Mutating a minibinder against a host attachment protein

The target, host attachment protein from Acetobacteraceae: MPKKRPVVWVAIADGEHARVVAPTAVRHQFATRIAIDSVTAHKRAAELGGDRPGRVFESATTARHAVVPKNDPHELAKRKFVSEVARTLNEHAQQNAFDRLVLVAPSRTLHDLREELGPQAAAKVVGMVAKDLTGVKDNELPPHLAEWWVPPPGEFP

The starting binder, 81 residues long: MNIYQEVAAEVEKLKSVKDLKKYAKKLAKKLKKALKEAKGYDSLEYIRAYNAVYKFMEKVKEFGSKAEEVREFMKSVWKSQ

Modelled complex:
Amino acid sequence: MPKKRPVVWVAIADGEHARVVAPTAVRHQFATRIAIDSVTAHKRAAELGGDRPGRVFESATTARHAVVPKNDPHELAKRKFVSEVARTLNEHAQQNAFDRLVLVAPSRTLHDLREELGPQAAAKVVGMVAKDLTGVKDNELPPHLAEWWVPPPGEFP
Amino acid sequence: MNIYQEVAAEVEKLKSVKDLKKYAKKLAKKLKKALKEAKGYDSLEYIRAYNAVYKFMEKVKEFGSKAEEVREFMKSVWKSQ
């Protein structure tokens, strides 16, 4: 029986879009496994919490705080979106859906995402790329991810 | 810097077949060391070494048939590991 290769997931995110890609059986190819965007994240949050996302965000802003990035409604929405991405990764880590995780996001999003990962997902992180690759097509991803995945052995590169 | 990052940075500096031949000899030494440390085909050490060679070979392909000796050398080096 051949040894099972580790399952590698690559989470590609910014503050508005995220997706998980994984290698396929085809050499140097990645395919999307999960897609998340801010519309989907708002719908899921409303169904679970019963709150109206936009109104809750506005209510949470207080006059006592200076309008700094932390209290900016746009930045709060981005941060909430990143929390939903982390929640998704944490749920799948608990199910052992992947063995290795690579995080790809702009530096602030990467930091926020890393803060929200639970111990099971965090333990599986093998790399981070501080770039916004959400707009990169799946077939254009391989050069960006070369450090963490290679085709099955036996062939000259 | 790991072997992949080193090679990715250095290939941009290679401008001639002579440069390719010289660097191929350096890469062969790095590859031998890196693969000695690798613990199987799925280790990060193996993956980085594999893709370092792949990155170099993309550069070699830009030189076409003029670089055939370099291609054959790298194939021989890889097979000897």

The site consists mostly of target loops, chiefly the stretch from Ala146 to Pro157, along with Arg5, Pro6, Arg27, His28 and the strand residue Arg100. The binder meets it mainly through helix 3, helped by helices 1 and 4 and loop residues. All structures and outcomes here are computed rather than measured, so real binding may differ. Each mutant of the binder is built on, and compared with, the best design so far, the incumbent.

1. Q: How is binding affected by phenylalanine in place of Trp78? A: Very negatively, by prediction. Trp78, on helix 4, rests against target Phe156 and Pro157, and the mutant finds no reliable binding position. The smaller ring may cover that pair too poorly in this design.

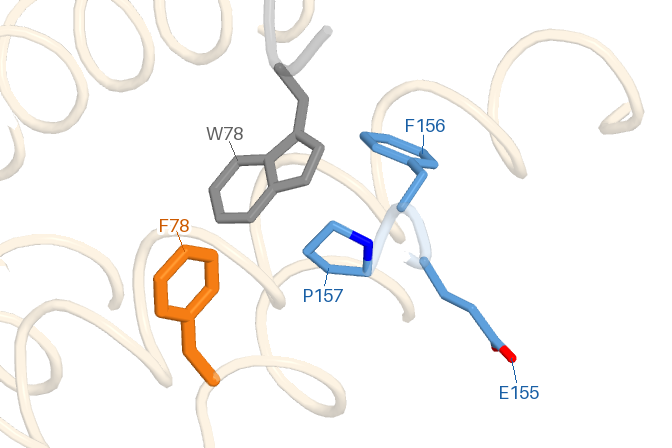
Phenylalanine (orange) replaces Trp78 (gray) beside target Phe156 and Pro157 (blue), overlaid on the earlier pose. Here and below, any dashes link polar atoms that lie close in one sampled model; the text goes by what most predictions agree on, which may be fewer bonds.

2. Q: Which way does affinity shift with tyrosine in place of Leu44 and tryptophan in place of Tyr46? A: Sharply downward, the prediction says. These helix 3 residues originally touch target Trp148 and Val150, respectively. With both enlarged, no convincing complex emerges. Crowding is plausible, but neither mutation can be blamed alone.

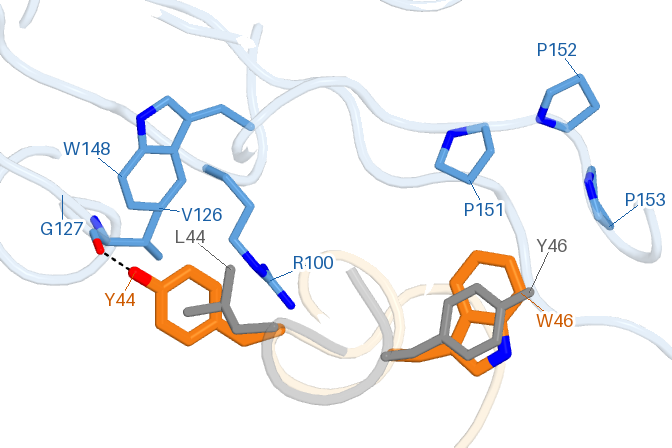
Tyrosine replaces Leu44 and tryptophan replaces Tyr46 near target Trp148 and Pro151.

3. Q: Weaker or stronger: the binder with tyrosine in place of Asn51? A: Much weaker, as modelled. From helix 3, Asn51 hydrogen-bonds to the target backbone at Ala146 and Trp149. The mutant cannot be placed with confidence, probably because a bulky ring cannot reproduce the short amide's bonds.

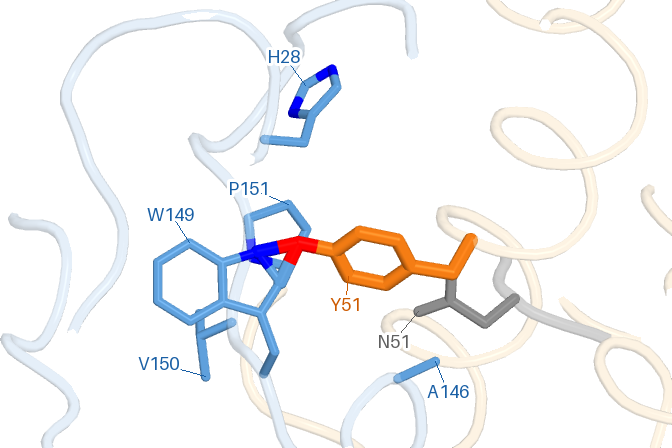
Tyrosine replaces Asn51 near target Ala146 and Trp149.

4. Q: With isoleucine in place of Lys55, does the binder bind more or less avidly? A: More avidly, by prediction, making this the incumbent. Neither residue at this helix 3 position touches the target consistently, so contacts do not explain the gain.

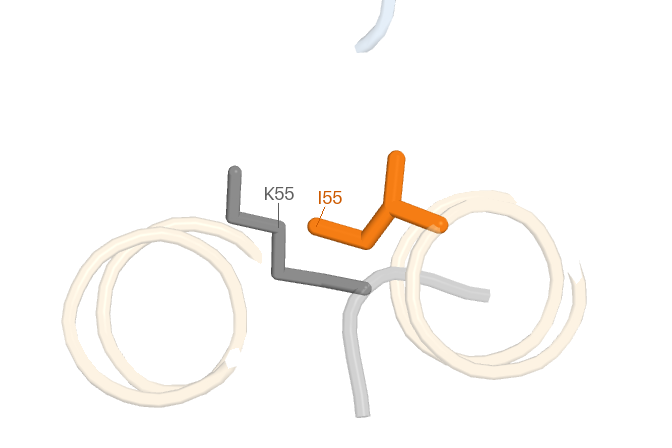
Isoleucine replaces Lys55, with no target residue close enough to draw.

5. Q: Better, worse or a tie: leucine in place of Tyr4? A: Far worse, as computed. Tyr4, on helix 1, lies against target Ala146 and Glu147. With leucine the binder has no dependable placement, suggesting that this patch needs tyrosine's broad ring or its hydroxyl.

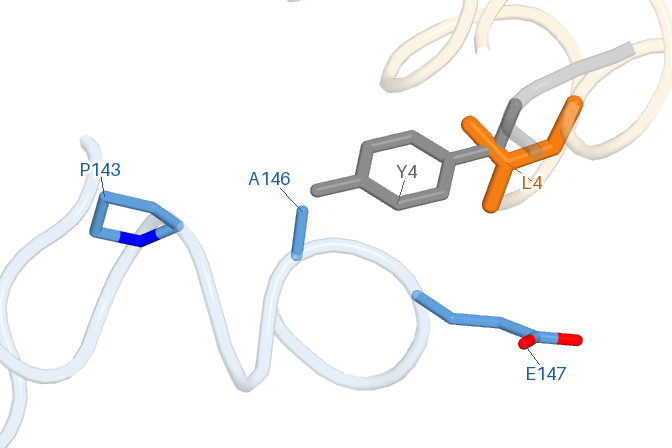
Leucine replaces Tyr4 near target Ala146 and Glu147.

6. Q: Does histidine in place of Arg48, with phenylalanine in place of Tyr50, improve, impair or maintain binding? A: It improves predicted binding, and both helix 3 mutations carry forward. His48 still touches target Glu147, without arginine's salt bridge. Phe50, lacking a hydroxyl, loses the hydrogen bond to target Arg27 but stays against Trp149, Pro151, Phe156 and Pro157, adding Glu155. Binder Gln5 and Asn51 gain hydrogen bonds to target Glu147, perhaps offsetting the losses, which include binder Asp42's salt bridge to target Arg5. Neither mutation earns separate credit.

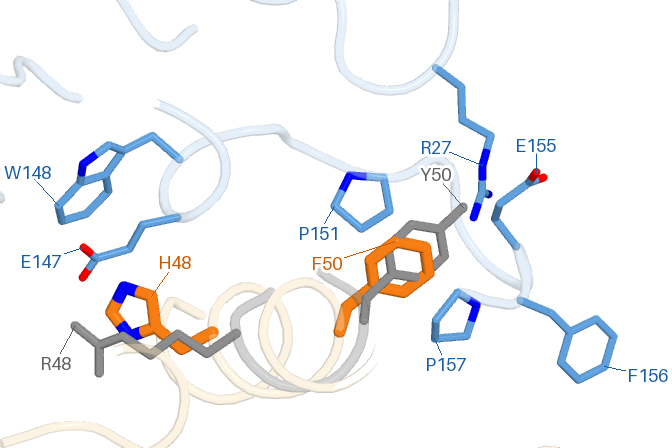
Histidine replaces Arg48 and phenylalanine replaces Tyr50 near target Arg27, Glu147 and Phe156.

7. Q: How is binding affected by phenylalanine in place of Tyr46 and aspartate in place of Asn51? A: Very negatively, as modelled, with no trustworthy complex. Tyr46 only grazes target Pro151 and Glu155, whereas Asn51 hydrogen-bonds to target His28 and the backbone of Ala146, Glu147 and Trp149. Aspartate cannot donate hydrogen bonds as the amide does, though losing Tyr46's hydroxyl may also matter.

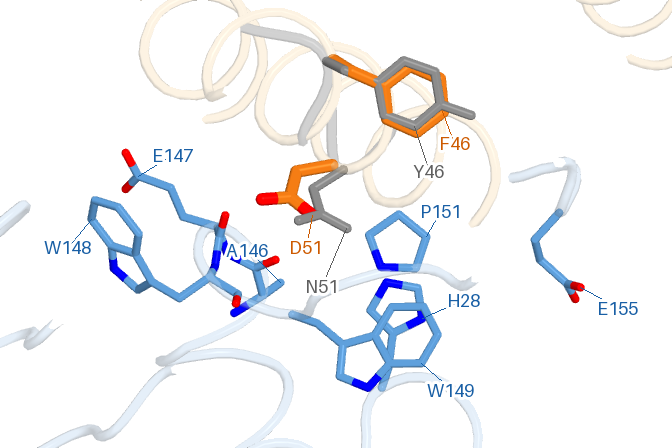
Phenylalanine replaces Tyr46 and aspartate replaces Asn51 near target Trp149 and Pro151, overlaid on the earlier pose.

8. Q: Which way does affinity move with leucine in place of Asp42 and tryptophan in place of Ile55? A: Steeply downward, by prediction. In the binder's loop, Leu42 keeps contact with target Pro6 and a backbone hydrogen bond to Arg100, and also touches Arg5. Trp55 presses on target Ala146, which isoleucine only brushes. Meanwhile binder Phe50 loses target Trp149, Glu155 and Phe156, so either mutation may disturb packing at a distance.

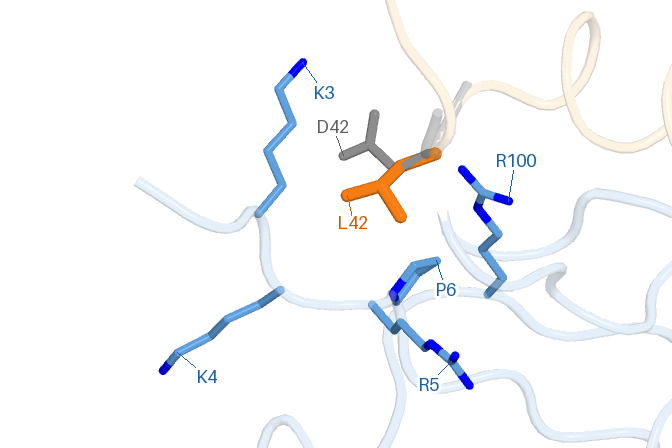
Leucine replaces Asp42 near target Arg5, Pro6 and Arg100.

9. Q: Weaker or stronger: the binder with arginine in place of Lys79? A: Neither; predicted binding is about the same, and the incumbent stays. This helix 4 position keeps its positive charge and makes no lasting target contact either way.

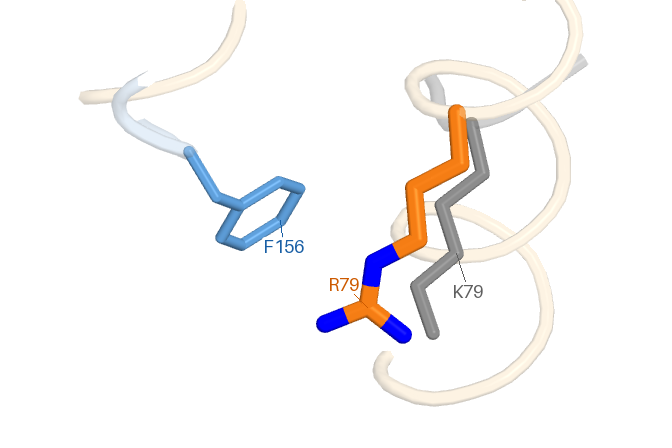
Arginine replaces Lys79, shown with target Phe156.

10. Q: With arginine in place of Tyr46, is binding more or less avid? A: Far less avid, as computed. Tyr46 merely skims target Pro151 and Glu155, yet the mutant has no reliable binding position. Such light contacts do not explain so large a loss.

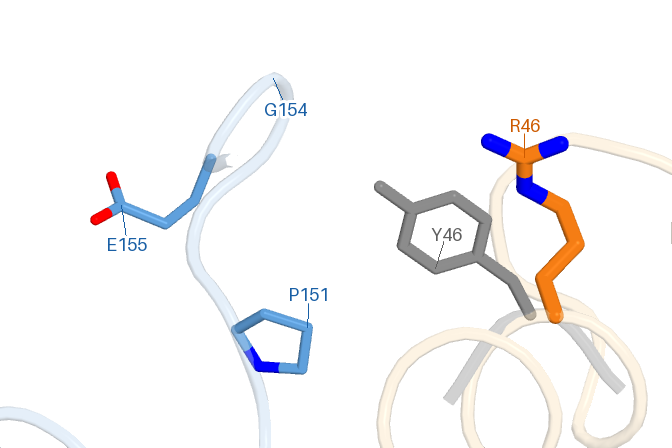
Arginine replaces Tyr46 near target Pro151 and Glu155, overlaid on the earlier pose.

11. Q: Better, worse or a tie: lysine in place of Tyr54? A: Far worse, by prediction. On helix 3, Tyr54 leans on target His28; lysine instead hydrogen-bonds to the target backbone at Glu147. The binder shifts, its Tyr4 leaving target Ala146 and Glu147 for Val126, Gly127 and Met128. The ring at 54 may therefore help set the binder's orientation.

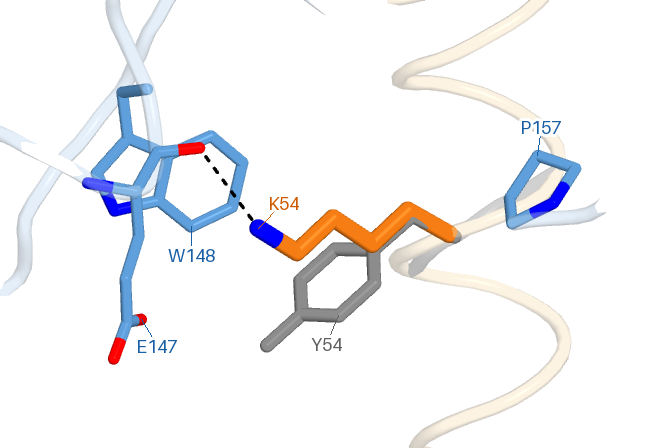
Lysine replaces Tyr54 near target Glu147 and Trp148, with the old binder overlaid on the new pose.

12. Q: Does tryptophan in place of Tyr41, with phenylalanine in place of Trp78, improve, impair or maintain binding? A: It roughly maintains predicted binding, so neither is kept. In the loop, Trp41 retains target Pro153 and adds Lys3 through Pro6. Phe78 keeps target Phe156 and Pro157, despite its cost in mutant 1. Either Trp41 compensates or the mutations adopted since make the smaller ring tolerable.

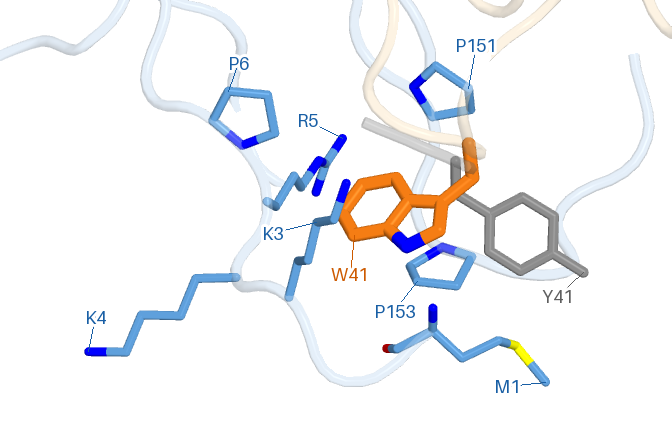
Tryptophan replaces Tyr41 near target Lys3 through Pro6 and Pro153.

13. Q: How is binding affected by leucine in place of Ile55? A: Hardly at all, as modelled, and isoleucine stays. Leucine gives up a faint touch on target Ala146, suggesting that side-chain branching matters little here.

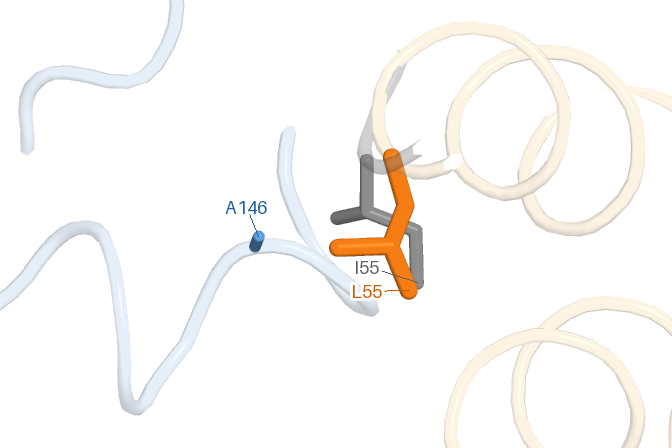
Leucine replaces Ile55 near target Ala146.

14. Q: Which way does affinity go with isoleucine in place of Val53 and glutamate in place of Ile55? A: Far downward, by prediction, leaving no credible complex. Val53, on helix 3, sits against target Pro157, where extra bulk may not fit. Glutamate brings charge near target Ala146 and the acidic Glu147. Either could be responsible.

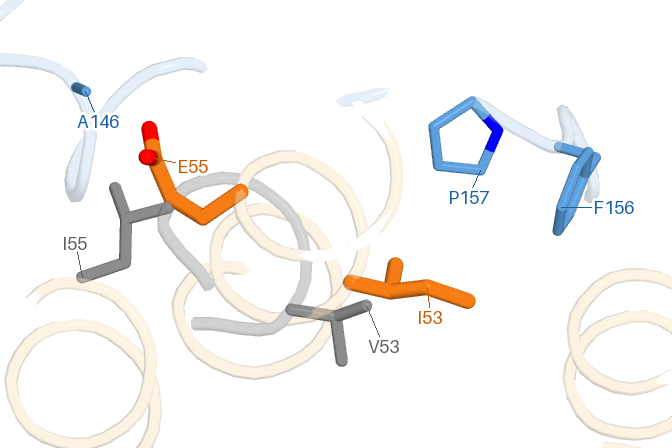
Isoleucine replaces Val53 and glutamate replaces Ile55 near target Ala146 and Pro157.

15. Q: Weaker or stronger: arginine in place of Tyr4, with tyrosine in place of Trp78? A: Much weaker, as computed, with the binder's position uncertain. Tyr4 covers target Ala146 and Glu147, while Trp78 covers target Phe156 and Pro157. More polar replacements may suit these packing roles poorly, but their effects cannot be separated.

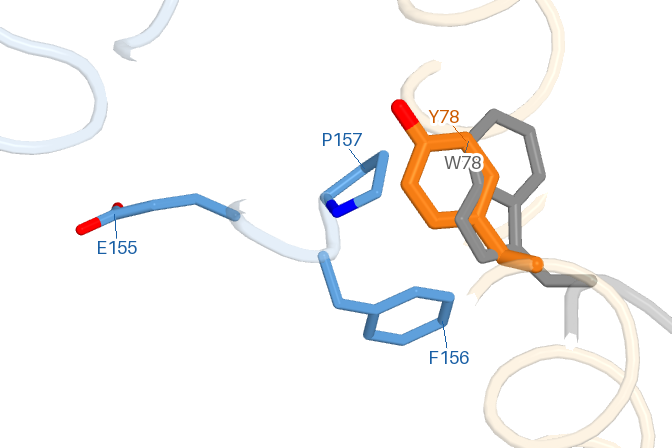
Tyrosine replaces Trp78 near target Phe156 and Pro157.

16. Q: With lysine in place of Tyr41 and glutamine in place of Ile47, is binding more or less avid? A: More avid, by prediction, and both are kept. Lys41 gives up target Pro153 and just brushes Arg5, with which binder Asp42 regains its salt bridge. On helix 3, Ile47 touches target Val150, whereas glutamine lies along Trp148, Trp149 and Pro151 and hydrogen-bonds to Glu147's backbone. An amide plausibly suits this loop backbone, though glutamine is never tested alone.

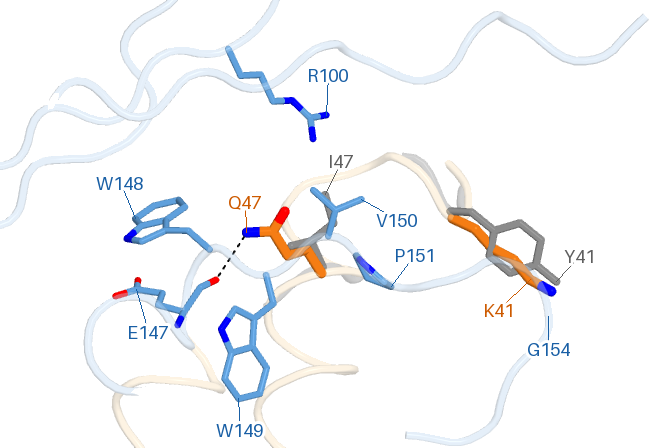
Lysine replaces Tyr41 and glutamine replaces Ile47 near target Glu147, Trp148 and Trp149.

Mutant 16 is the best overall, predicted to bind far better than the start. It carries Lys41, Gln47, His48, Phe50 and Ile55: MNIYQEVAAEVEKLKSVKDLKKYAKKLAKKLKKALKEAKGKDSLEYQHAFNAVYIFMEKVKEFGSKAEEVREFMKSVWKSQ

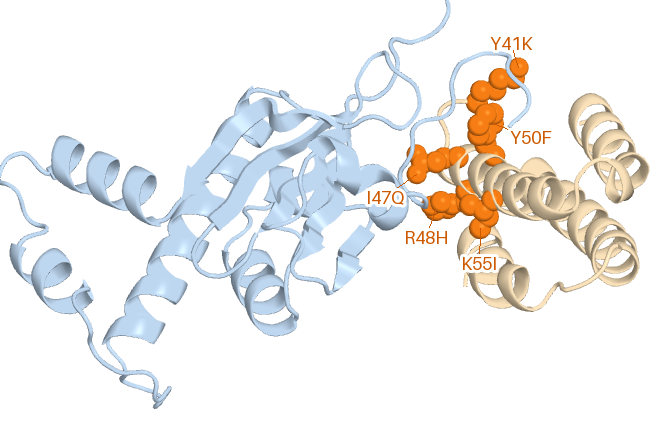
The final complex shows the target in pale blue, the binder in pale orange and the mutated side chains as orange spheres.

What does this target want? The predictions favor nonpolar cover for target Phe156 and Pro157, supplied by binder Phe50, Val53, Tyr54, Met57 and Trp78. They also favor neutral amides, binder Asn51 and Gln47, facing the target backbone between Ala146 and Trp149. Binder Tyr4 lies against target Glu147, binder Asn2 and Gln5 hydrogen-bond to it, and binder Asp42 pairs with target Arg5. At binder position 55, isoleucine or leucine is preferred to lysine despite scant contact.

In the binder, the predictions argue against leucine at 4, arginine at 46, tyrosine at 51 and lysine at 54, each very costly alone. Phenylalanine at 78 is a risk that depends on context. Aspartate at 51 and tryptophan or glutamate at 55 are suspect, but that evidence comes only from double mutants.